Designing a minibinder against DprA

Our target is the DNA protecting protein DprA, from Bacilli.

Target sequence: MTNPANEQLLKLHYILPLSWEKVRNLMKITDDFDEILHISPKFLASQLNIREEKAAQLIKHYKELIQRSMAIYYDQHNITPIPYTDPLYPERLKQLYDAPAVVYAKGDVQLLNRPKMMAVIGSRAATSYSENVLKSILPPLIREQYIIVSGLAKGADRLAHEATIRYGGKTIGVLGHGLFHSYPPQNKELNAYMASEHLLITEYPPYVGVQKWHFPARNRIISGLCEALVVTEAALKSGTLITTELALEQGKDVFAVPGNIFSEQSRGTNKLIKEGAIPVWDGFQILEEIQLFSNSR

Starting binder sequence: RRERWRRYLRAAREFYERYQRAGKRGFEEFFERFLEQIPDPEDREIFRREFSRARGGSELFFRHALKKLERLANR

Here is the predicted structure of the unmutated complex.
């Protein structure tokens, strides 16, 4: 079975951002994705495991794209679409069972070829404690050529991106929306700077706006890109802890910064440590842990 | 190594299942008995390091250790 032309995959994904697994299922029944114009929405829906109305919309909008070049479209918007089969597609991301079939990038796409990536995340209500801890965590990692990956949310994500830039490192922002949008509004300038001098990536086509369910889905890409995850601050009932669970399920180590037992924003990280996360308060400790495991190989 | 580690991972599942049946009490007894089934000292230290994180009683950290070592066994 031959792979489909990249143009056809880009057309499909522009309409509906399918996982690679779903695209592979389609490849089992056709080498030519234009053939979806000739099958029923019900059959397509069953093959892709999607709702019938989504399949009907996919067929309808695919027909509208037949004569269009997606490569030209994305080039005109300074967007690099990266299909699953492209050499720039991160190998670590392919380990997700629901790896996106296409990732969209803006900025320095060559950062995706770098092997060392560390996720740094935490509470949206992060305090100056996170900022101070990042002074100790990030410089050793940056010196070792780690790219710092986060989600461009307010609080700890923003602090991680800003501190990485301040200390001369490289950072990747993983978005829960398409590249024509910027969210939250407080990060508009940081978003623009990173799109120019660093890297933004997303699984969503450019026009896709902000939806609440995009952020849990986005978090799997943050952890999936990275060899490990560092949590600076988290409350007990925090979306940050859900991302930690994703990382652990992916087999990624979780480092957590301990904090004051009376601080609301340290209760989640202290709980993680009690449950098995690795306590850290400087980047040398992270490097030591990673090197010990690598050396036993 | 893939074959050796597959055997050790099965033993890891058995140790944790017994620990769960005991109401998640006495982790160290089950854990040391499991580690005795790994004759190679380097393998034993790797498995000790990774599965010790399940001591806190969270099945999530046990599953993490399994997943991590399964990945490494297959590389």
């Amino acid at each position: 079975m031959t792979n489909p032309a990249n143009e056809q995959l880009l057309k499909l994904h522009y309409i509906l951002p399918l996982s690679w697994e779903k695209v592979r299922n389609l490849m089992k029944i056709t080498d030519d994705f234009d053939e979806i114009l000739h099958i029923s929405p019900k059959f397509l829906a069953s093959q892709l495991n999607i709702r019938e109305e989504k399949a009907a919309q996919l067929i309808k909008h695919y027909k509208e794209l037949i004569q269009r070049s997606m490569a030209i479209y994305y080039d005109q918007h300074n967007i690099t679409p990266i299909p699953y089969t492209d050499p720039l597609y991160p190998e670590r991301l392919k380990q997700l069972y629901d790896a996106p079939a296409v990732v969209y990038a803006k900025g320095d796409v060559q950062l995706l070829n770098r092997p060392k990536m560390m996720a740094v995340i935490g509470s949206r209500a992060a305090t100056s404690y996170s900022e101070n801890v990042l002074k100790s965590i990030l410089p050793p990692l940056i010196r070792e050529q780690y790219i710092i990956v986060s989600g461009l949310a307010k609080g700890a994500d923003r602090l991680a991106h800003e501190a990485t830039i301040r200390y001369g490192g490289k950072t990747i922002g993983v978005l829960g929306h398409g590249l024509f949008h910027s969210y939250p509004p407080q990060n508009k300038e940081l978003n623009a700077y990173m799109a120019s001098e660093h890297l933004l990536i997303t699984e969503y086509p450019p026009y896709v706006g902000v939806q609440k369910w995009h952020f849990p889905a986005r978090n799997r890409i943050i952890s999936g890109l990275c060899e490990a995850l560092v949590v600076t601050e988290a409350a007990l009932k925090s979306g940050t802890l859900i991302t930690t669970e994703l990382a652990l399920e992916q087999g990624k180590d979780v480092f957590a910064v301990p904090g004051n037992i009376f601080s609301e924003q340290s209760r989640g990280t202290n709980k993680l440590i009690k449950e098995g996360a690795i306590p850290v308060w400087d980047g040398f400790q992270i490097l030591e842990e990673i090197q010990l495991f690598s050396n036993s190989r | 190594r893939r074959e050796r580690w597959r055997r050790y991972l099965r033993a890891a599942r058995e140790f944790y299942e017994r620990y769960q049946r005991a109401g998640k009490r006495g982790f160290e007894e089950f854990f040391e008995r499991f580690l005795e089934q790994i004759p190679d000292p380097e393998d034993r230290e790797i498995f000790r390091r990774e599965f010790s994180r399940a001591r806190g009683g969270s099945e999530l950290f046990f599953r993490h250790a399994l997943k991590k070592l399964e990945r490494l066994a297959n590389r």

Every structure and outcome we discuss is predicted by a model, and none is measured in an experiment.

We begin with two mutations in the binder's fourth helix, L60H and L69Y. Together they are computed to be strongly unfavorable. In the starting binder, L60 rests against the target's E245 and L248, and L69 against the target's F293. With both leucines replaced, the model cannot place the binder with confidence. Bulkier, more polar rings may suit these spots poorly, but we cannot divide the blame from this pair. The starting binder remains our parent sequence, the one we build on.

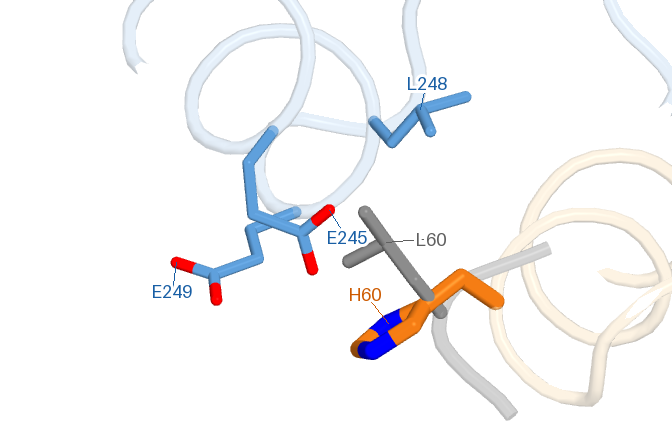
L60H is shown near target residues E245, L248 and E249, with the old side chain in gray, the new one in orange and the target's residues in blue. Throughout, dashed lines are the polar contacts of just the one model drawn; the text goes by what most predictions agree on, which may be fewer bonds.

Next comes R53M, in the third helix, which is computed to be highly unfavorable. The parent's arginine lies against the target's I278 and forms a salt bridge with its E289, while the methionine design has no reliable binding mode. Methionine keeps a long, flexible chain but has no charge, so the lost salt bridge is a plausible cause. We keep the arginine.

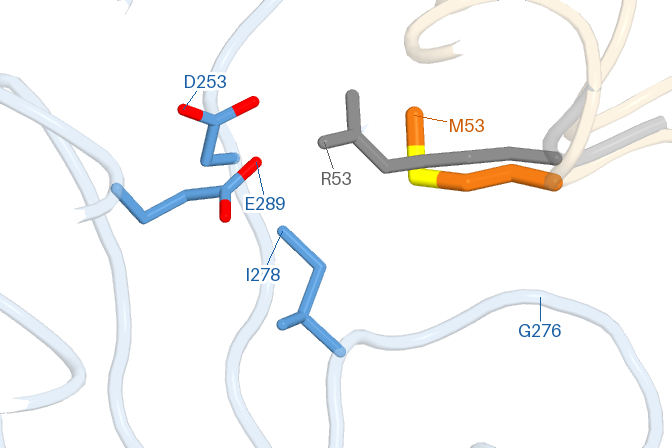
R53M is shown with target residues D253, G276, I278 and E289.

Now take L69Q on its own. It is computed to be unfavorable by a wide margin. The binder's leucine meets the aromatic ring of the target's F293, and with glutamine there the whole complex becomes uncertain. A polar amide is a poor partner for such a greasy surface, which suggests that position 69 needs a nonpolar side chain of about leucine's shape. That would also fit the earlier design containing tyrosine.

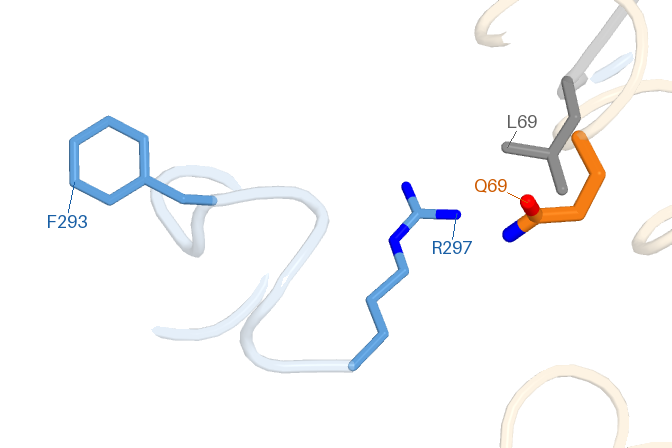
L69Q appears beside the target's F293 and R297.

Staying in the fourth helix, we try H64S, and it is computed to be strongly favorable. The histidine touches the target's L248, G251 and K252, and hydrogen bonds to D253 and the backbone of K252. Serine stays against L248 and hydrogen bonds to that residue's backbone instead. Notice that we give up contacts and still gain. Perhaps the small hydroxyl side chain lets the helix settle more comfortably than the ring does. This design becomes the parent sequence.

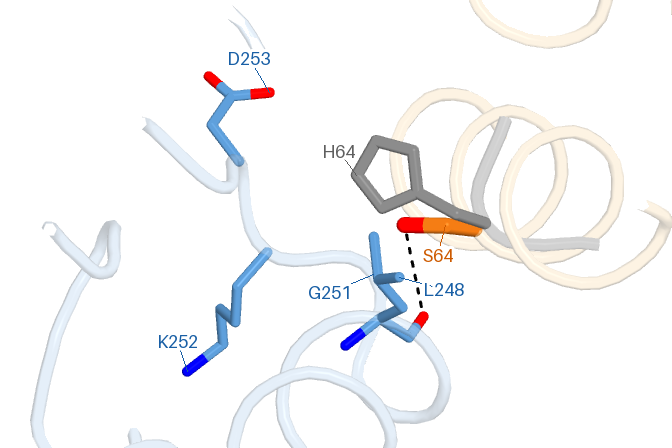
H64S is shown among target residues L248, G251, K252 and D253.

On this new parent, L72D, near the end of the fourth helix, is computed to be very unfavorable. The leucine only grazes the target's R297, yet the aspartate design has no dependable placement. So light a contact does not explain so large an effect. The binder's L72 does lie against the target's F293 in the starting complex, so a negative charge may be unwelcome near that hydrophobic patch.

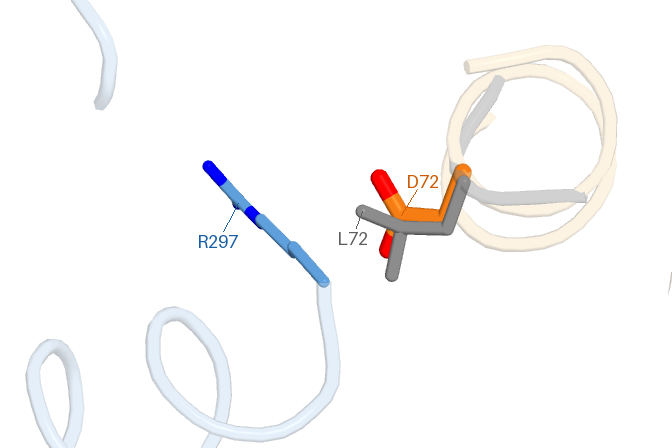
L72D is shown near the target's R297, with the variant laid onto the parent's pose.

The next design combines R53Q with L72D, and the pair is computed to be strongly unfavorable. In the current parent, R53 forms salt bridges with the target's D253 and E289 and leans on its G276 and I278, while the binder's L72 brushes the target's R297. The variant yields no trustworthy complex. Glutamine cannot form salt bridges, but L72D is already this damaging alone, so we learn little about R53Q.

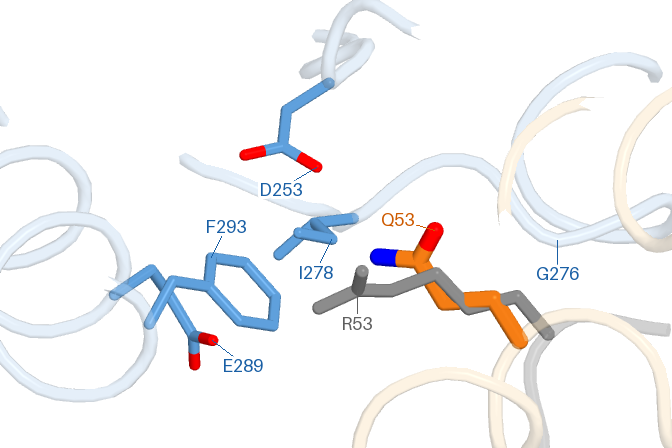
R53Q is shown with the target's D253, G276, I278, E289 and F293.

What about R53Y together with L72D? This too is computed to be highly unfavorable, and again the binder's position is unresolved. Tyrosine could in principle cover the target's I278, but it offers no positive charge to D253 or E289. With aspartate also replacing the binder's L72, any effect of the tyrosine is masked. The parent sequence still carries H64S alone.

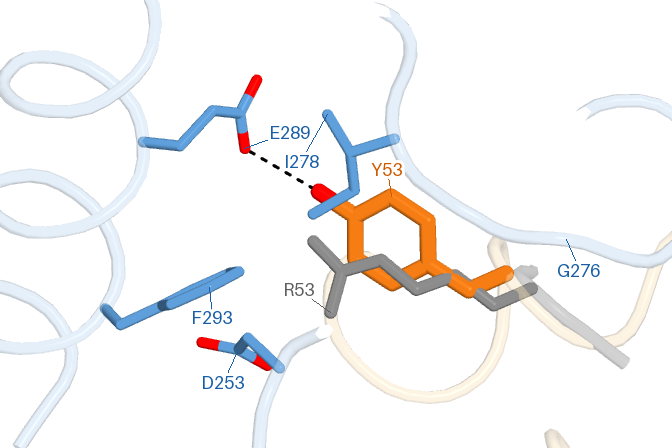
R53Y is shown with the target's D253, G276, I278, E289 and F293.

We turn to R1N, at the binder's amino terminus, paired with R49L in the third helix. The combination is computed to be unfavorable. R1 only just reaches the target's R297, and asparagine makes no lasting contact. R49 lies against the target's F293, whereas leucine merely skims its E289 and L292. Losing the contact with the ring looks like the likelier cost, although this design alone cannot establish that.

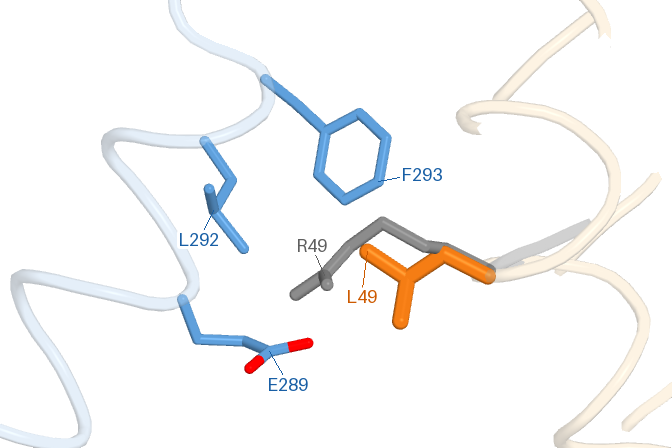
R49L appears near target residues E289, L292 and F293.

R1A by itself is computed to be neutral. The faint contact with the target's R297 disappears, and alanine finds no regular partner. Elsewhere, the binder's R49 picks up a contact with the target's L292, with no net benefit. The terminal arginine seems to contribute little, and the parent sequence stays as it is.

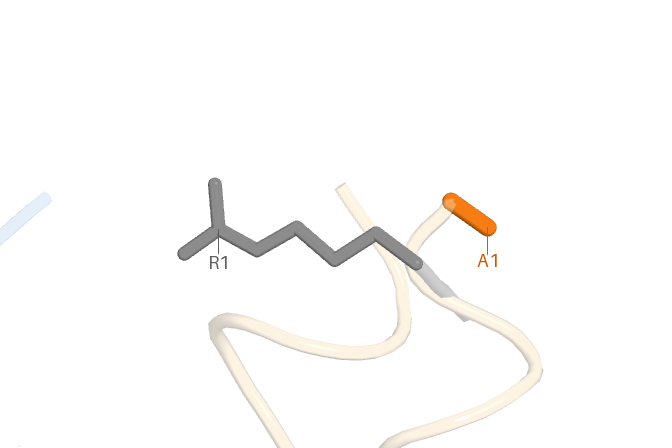
R1A is shown with the old binder laid onto the new pose and no target residue close enough to be drawn.

With R1N alone, the change is computed to be neither favorable nor unfavorable. Like alanine, asparagine gives up the glancing contact with the target's R297 and makes no stable replacement. We do not keep it, but it helps us read the earlier pair: since R1N is harmless alone, the loss there probably comes from R49L.

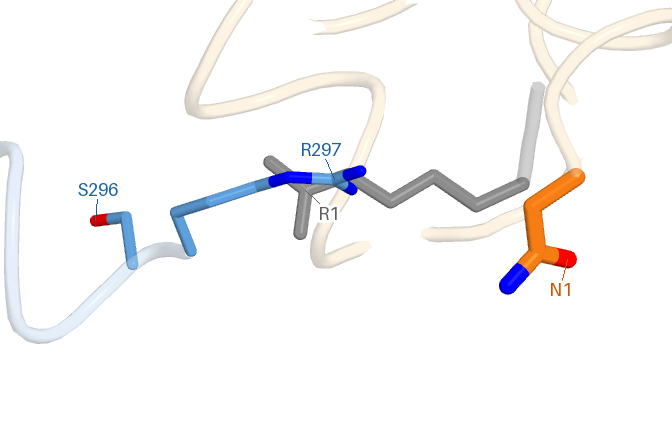
R1N is shown near the target's S296 and R297.

Now we reverse a charge with R49E, which is computed to be unfavorable. The arginine's contact with the target's F293 is lost, and the glutamate sits close to the target's E289, where the two negative charges should repel. Neither leucine nor glutamate keeps the contact with F293. Arginine may suit position 49 because it can reach the ring while remaining compatible with an acidic neighbor.

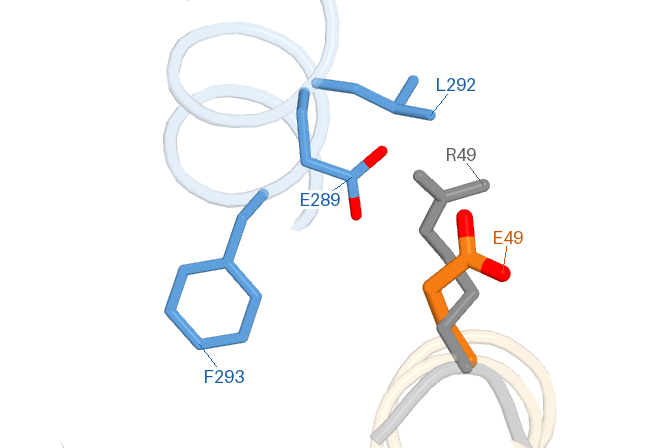
R49E is shown with target residues E289, L292 and F293.

One turn earlier in that helix, I46L is computed to be unfavorable as well. Isoleucine sits against the target's S296, and leucine touches both S296 and F293. The contacts do not account for the result, since nothing visible is lost. The different branching may alter how the helix fits, and we retain isoleucine.

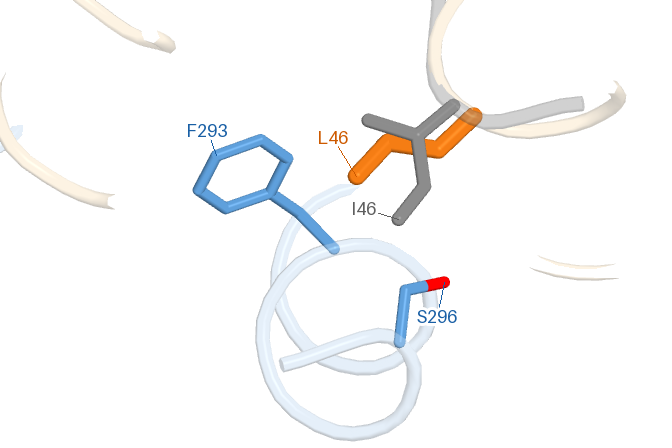
I46L appears beside the target's F293 and S296.

Back in the fourth helix, K68W is computed to be severely unfavorable. The parent's lysine forms a salt bridge with the target's D253, and with tryptophan the model finds no convincing way to dock the binder. The mutation removes a complementary charge and introduces a large, rigid ring. Either could be responsible.

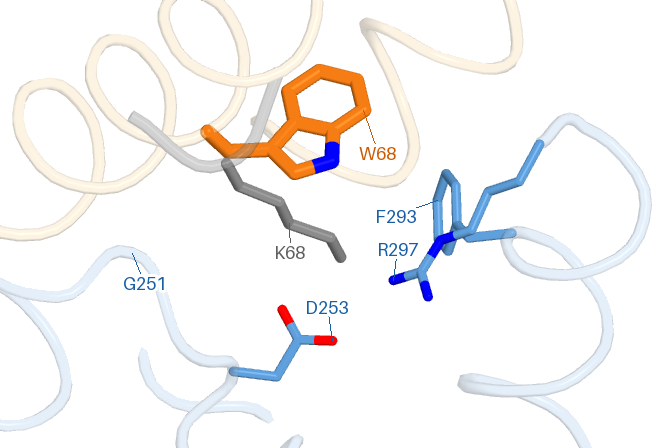
K68W is shown with the target's G251, D253, F293 and R297, with the variant laid onto the parent's pose.

The next design has G56S, in the loop before the fourth helix, and R75Q, at the carboxyl terminus. It is computed to be favorable. Glycine makes only marginal contact with the target's K274 and E275, while serine rests against E275 and hydrogen bonds to its backbone. The binder's R75 lies against the target's R297, putting positive charges side by side, and glutamine makes no persistent contact there. The added hydrogen bond and the relief of repulsion could each help, and we cannot separate them. Both mutations join H64S in the parent sequence.

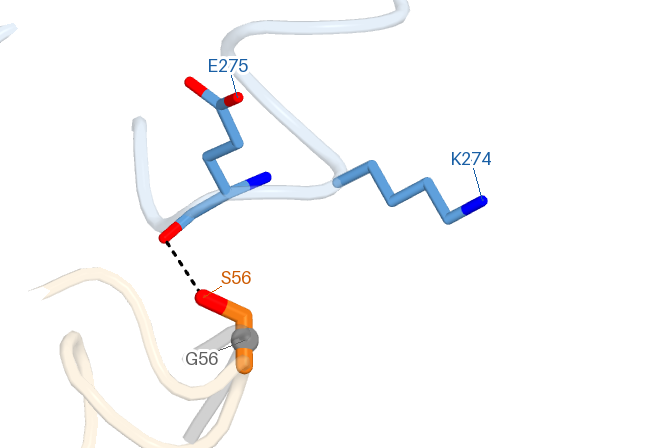
G56S is shown next to target residues K274 and E275.

From here, I46P is computed to be strongly unfavorable. In this parent the isoleucine touches the target's F293 and S296, and proline holds on to neither. The binder's E50, K68 and L72 also lose their contacts with F293. Proline lacks the backbone hydrogen that a helix uses for hydrogen bonding, so a distorted third helix could explain why the damage spreads.

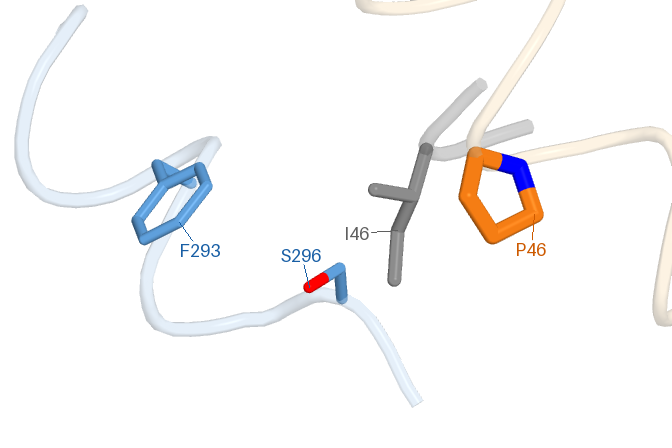
I46P is shown with the target's F293 and S296.

Pairing W5Y, in the first helix, with I46P gives a design that is computed to be very unfavorable against the same parent. Neither tryptophan nor tyrosine at position 5 has a sustained contact with the target. Proline trades isoleucine's packing against the target's F293 and S296 for a slight touch on S296. Given its effect alone, proline is the likely cause, and W5Y does not rescue it.

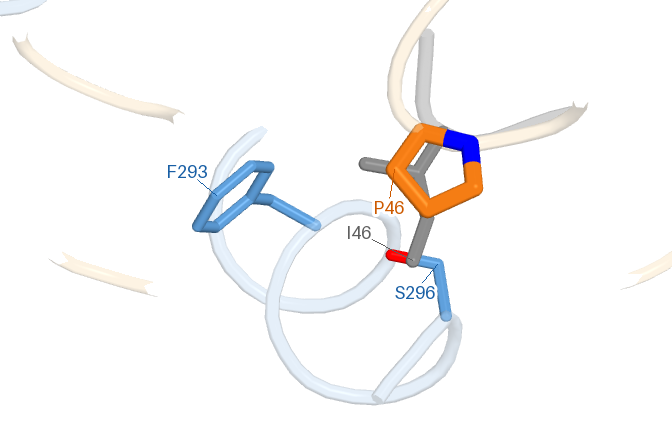
I46P, in the design that also carries W5Y, is shown with the target's F293 and S296.

We return to position 64 with S64V, which is computed to be highly unfavorable. Serine nestles against the target's L248 and hydrogen bonds to its backbone, while the valine design cannot be positioned reliably. Size alone is not the explanation, because the larger histidine still gives a defined complex. Both serine and histidine can hydrogen bond here, so valine probably suffers from having no polar group, and its branching near the backbone may add crowding.

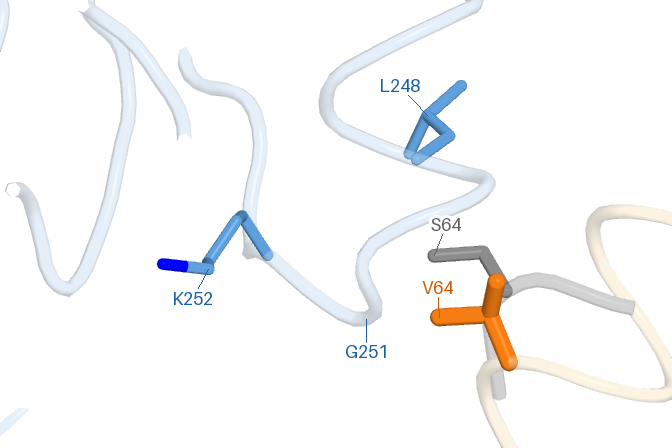
S64V is shown among target residues L248, G251 and K252.

The best design overall therefore carries G56S, H64S and R75Q. Relative to the start, this set is computed to be strongly favorable, and the interface is predicted with confidence.

Final binder sequence: RRERWRRYLRAAREFYERYQRAGKRGFEEFFERFLEQIPDPEDREIFRREFSRARSGSELFFRSALKKLERLANQ

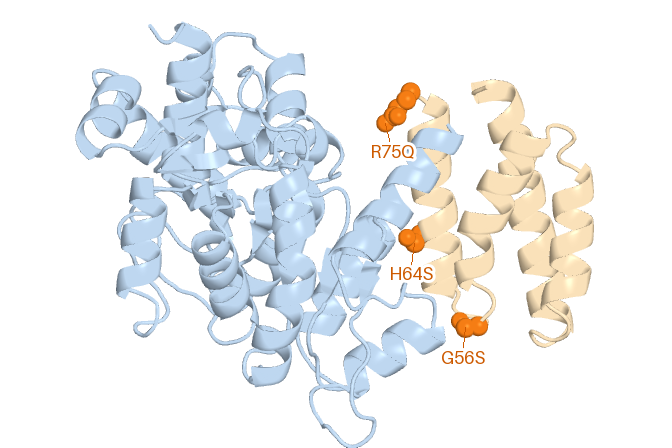
The whole final complex is shown with the target in pale blue, the binder in pale orange and the side chains that differ from the start as orange spheres.

So what does DprA want from a binder? The predictions favor nonpolar packing in two places, supplied by the third and fourth helices. The binder's L60 and F61 cover the target's L248, although neither is tested alone. The binder's I46, R49 and L72 gather around the target's F293, and leucine is also preferred at position 69.

Around that packing, the predictions favor long, positive side chains, with the binder's R53 pairing with the target's E289, and its K68 with the target's D253. They also favor hydrogen bonds to the target's backbone, above all from a small serine at position 64, with the binder's S56 and R71 making others. Serine at 56 and an uncharged glutamine at 75 are supported as a pair, while position 1 tolerates both replacements tried.

The predictions argue against proline or even leucine at 46, against giving up the basic residues at 49, 53 or 68, and against a polar amide at 69, an acid at 72 or valine at 64. As positions 46 and 64 show, a side chain that touches more of the target is not necessarily one that is predicted to bind better.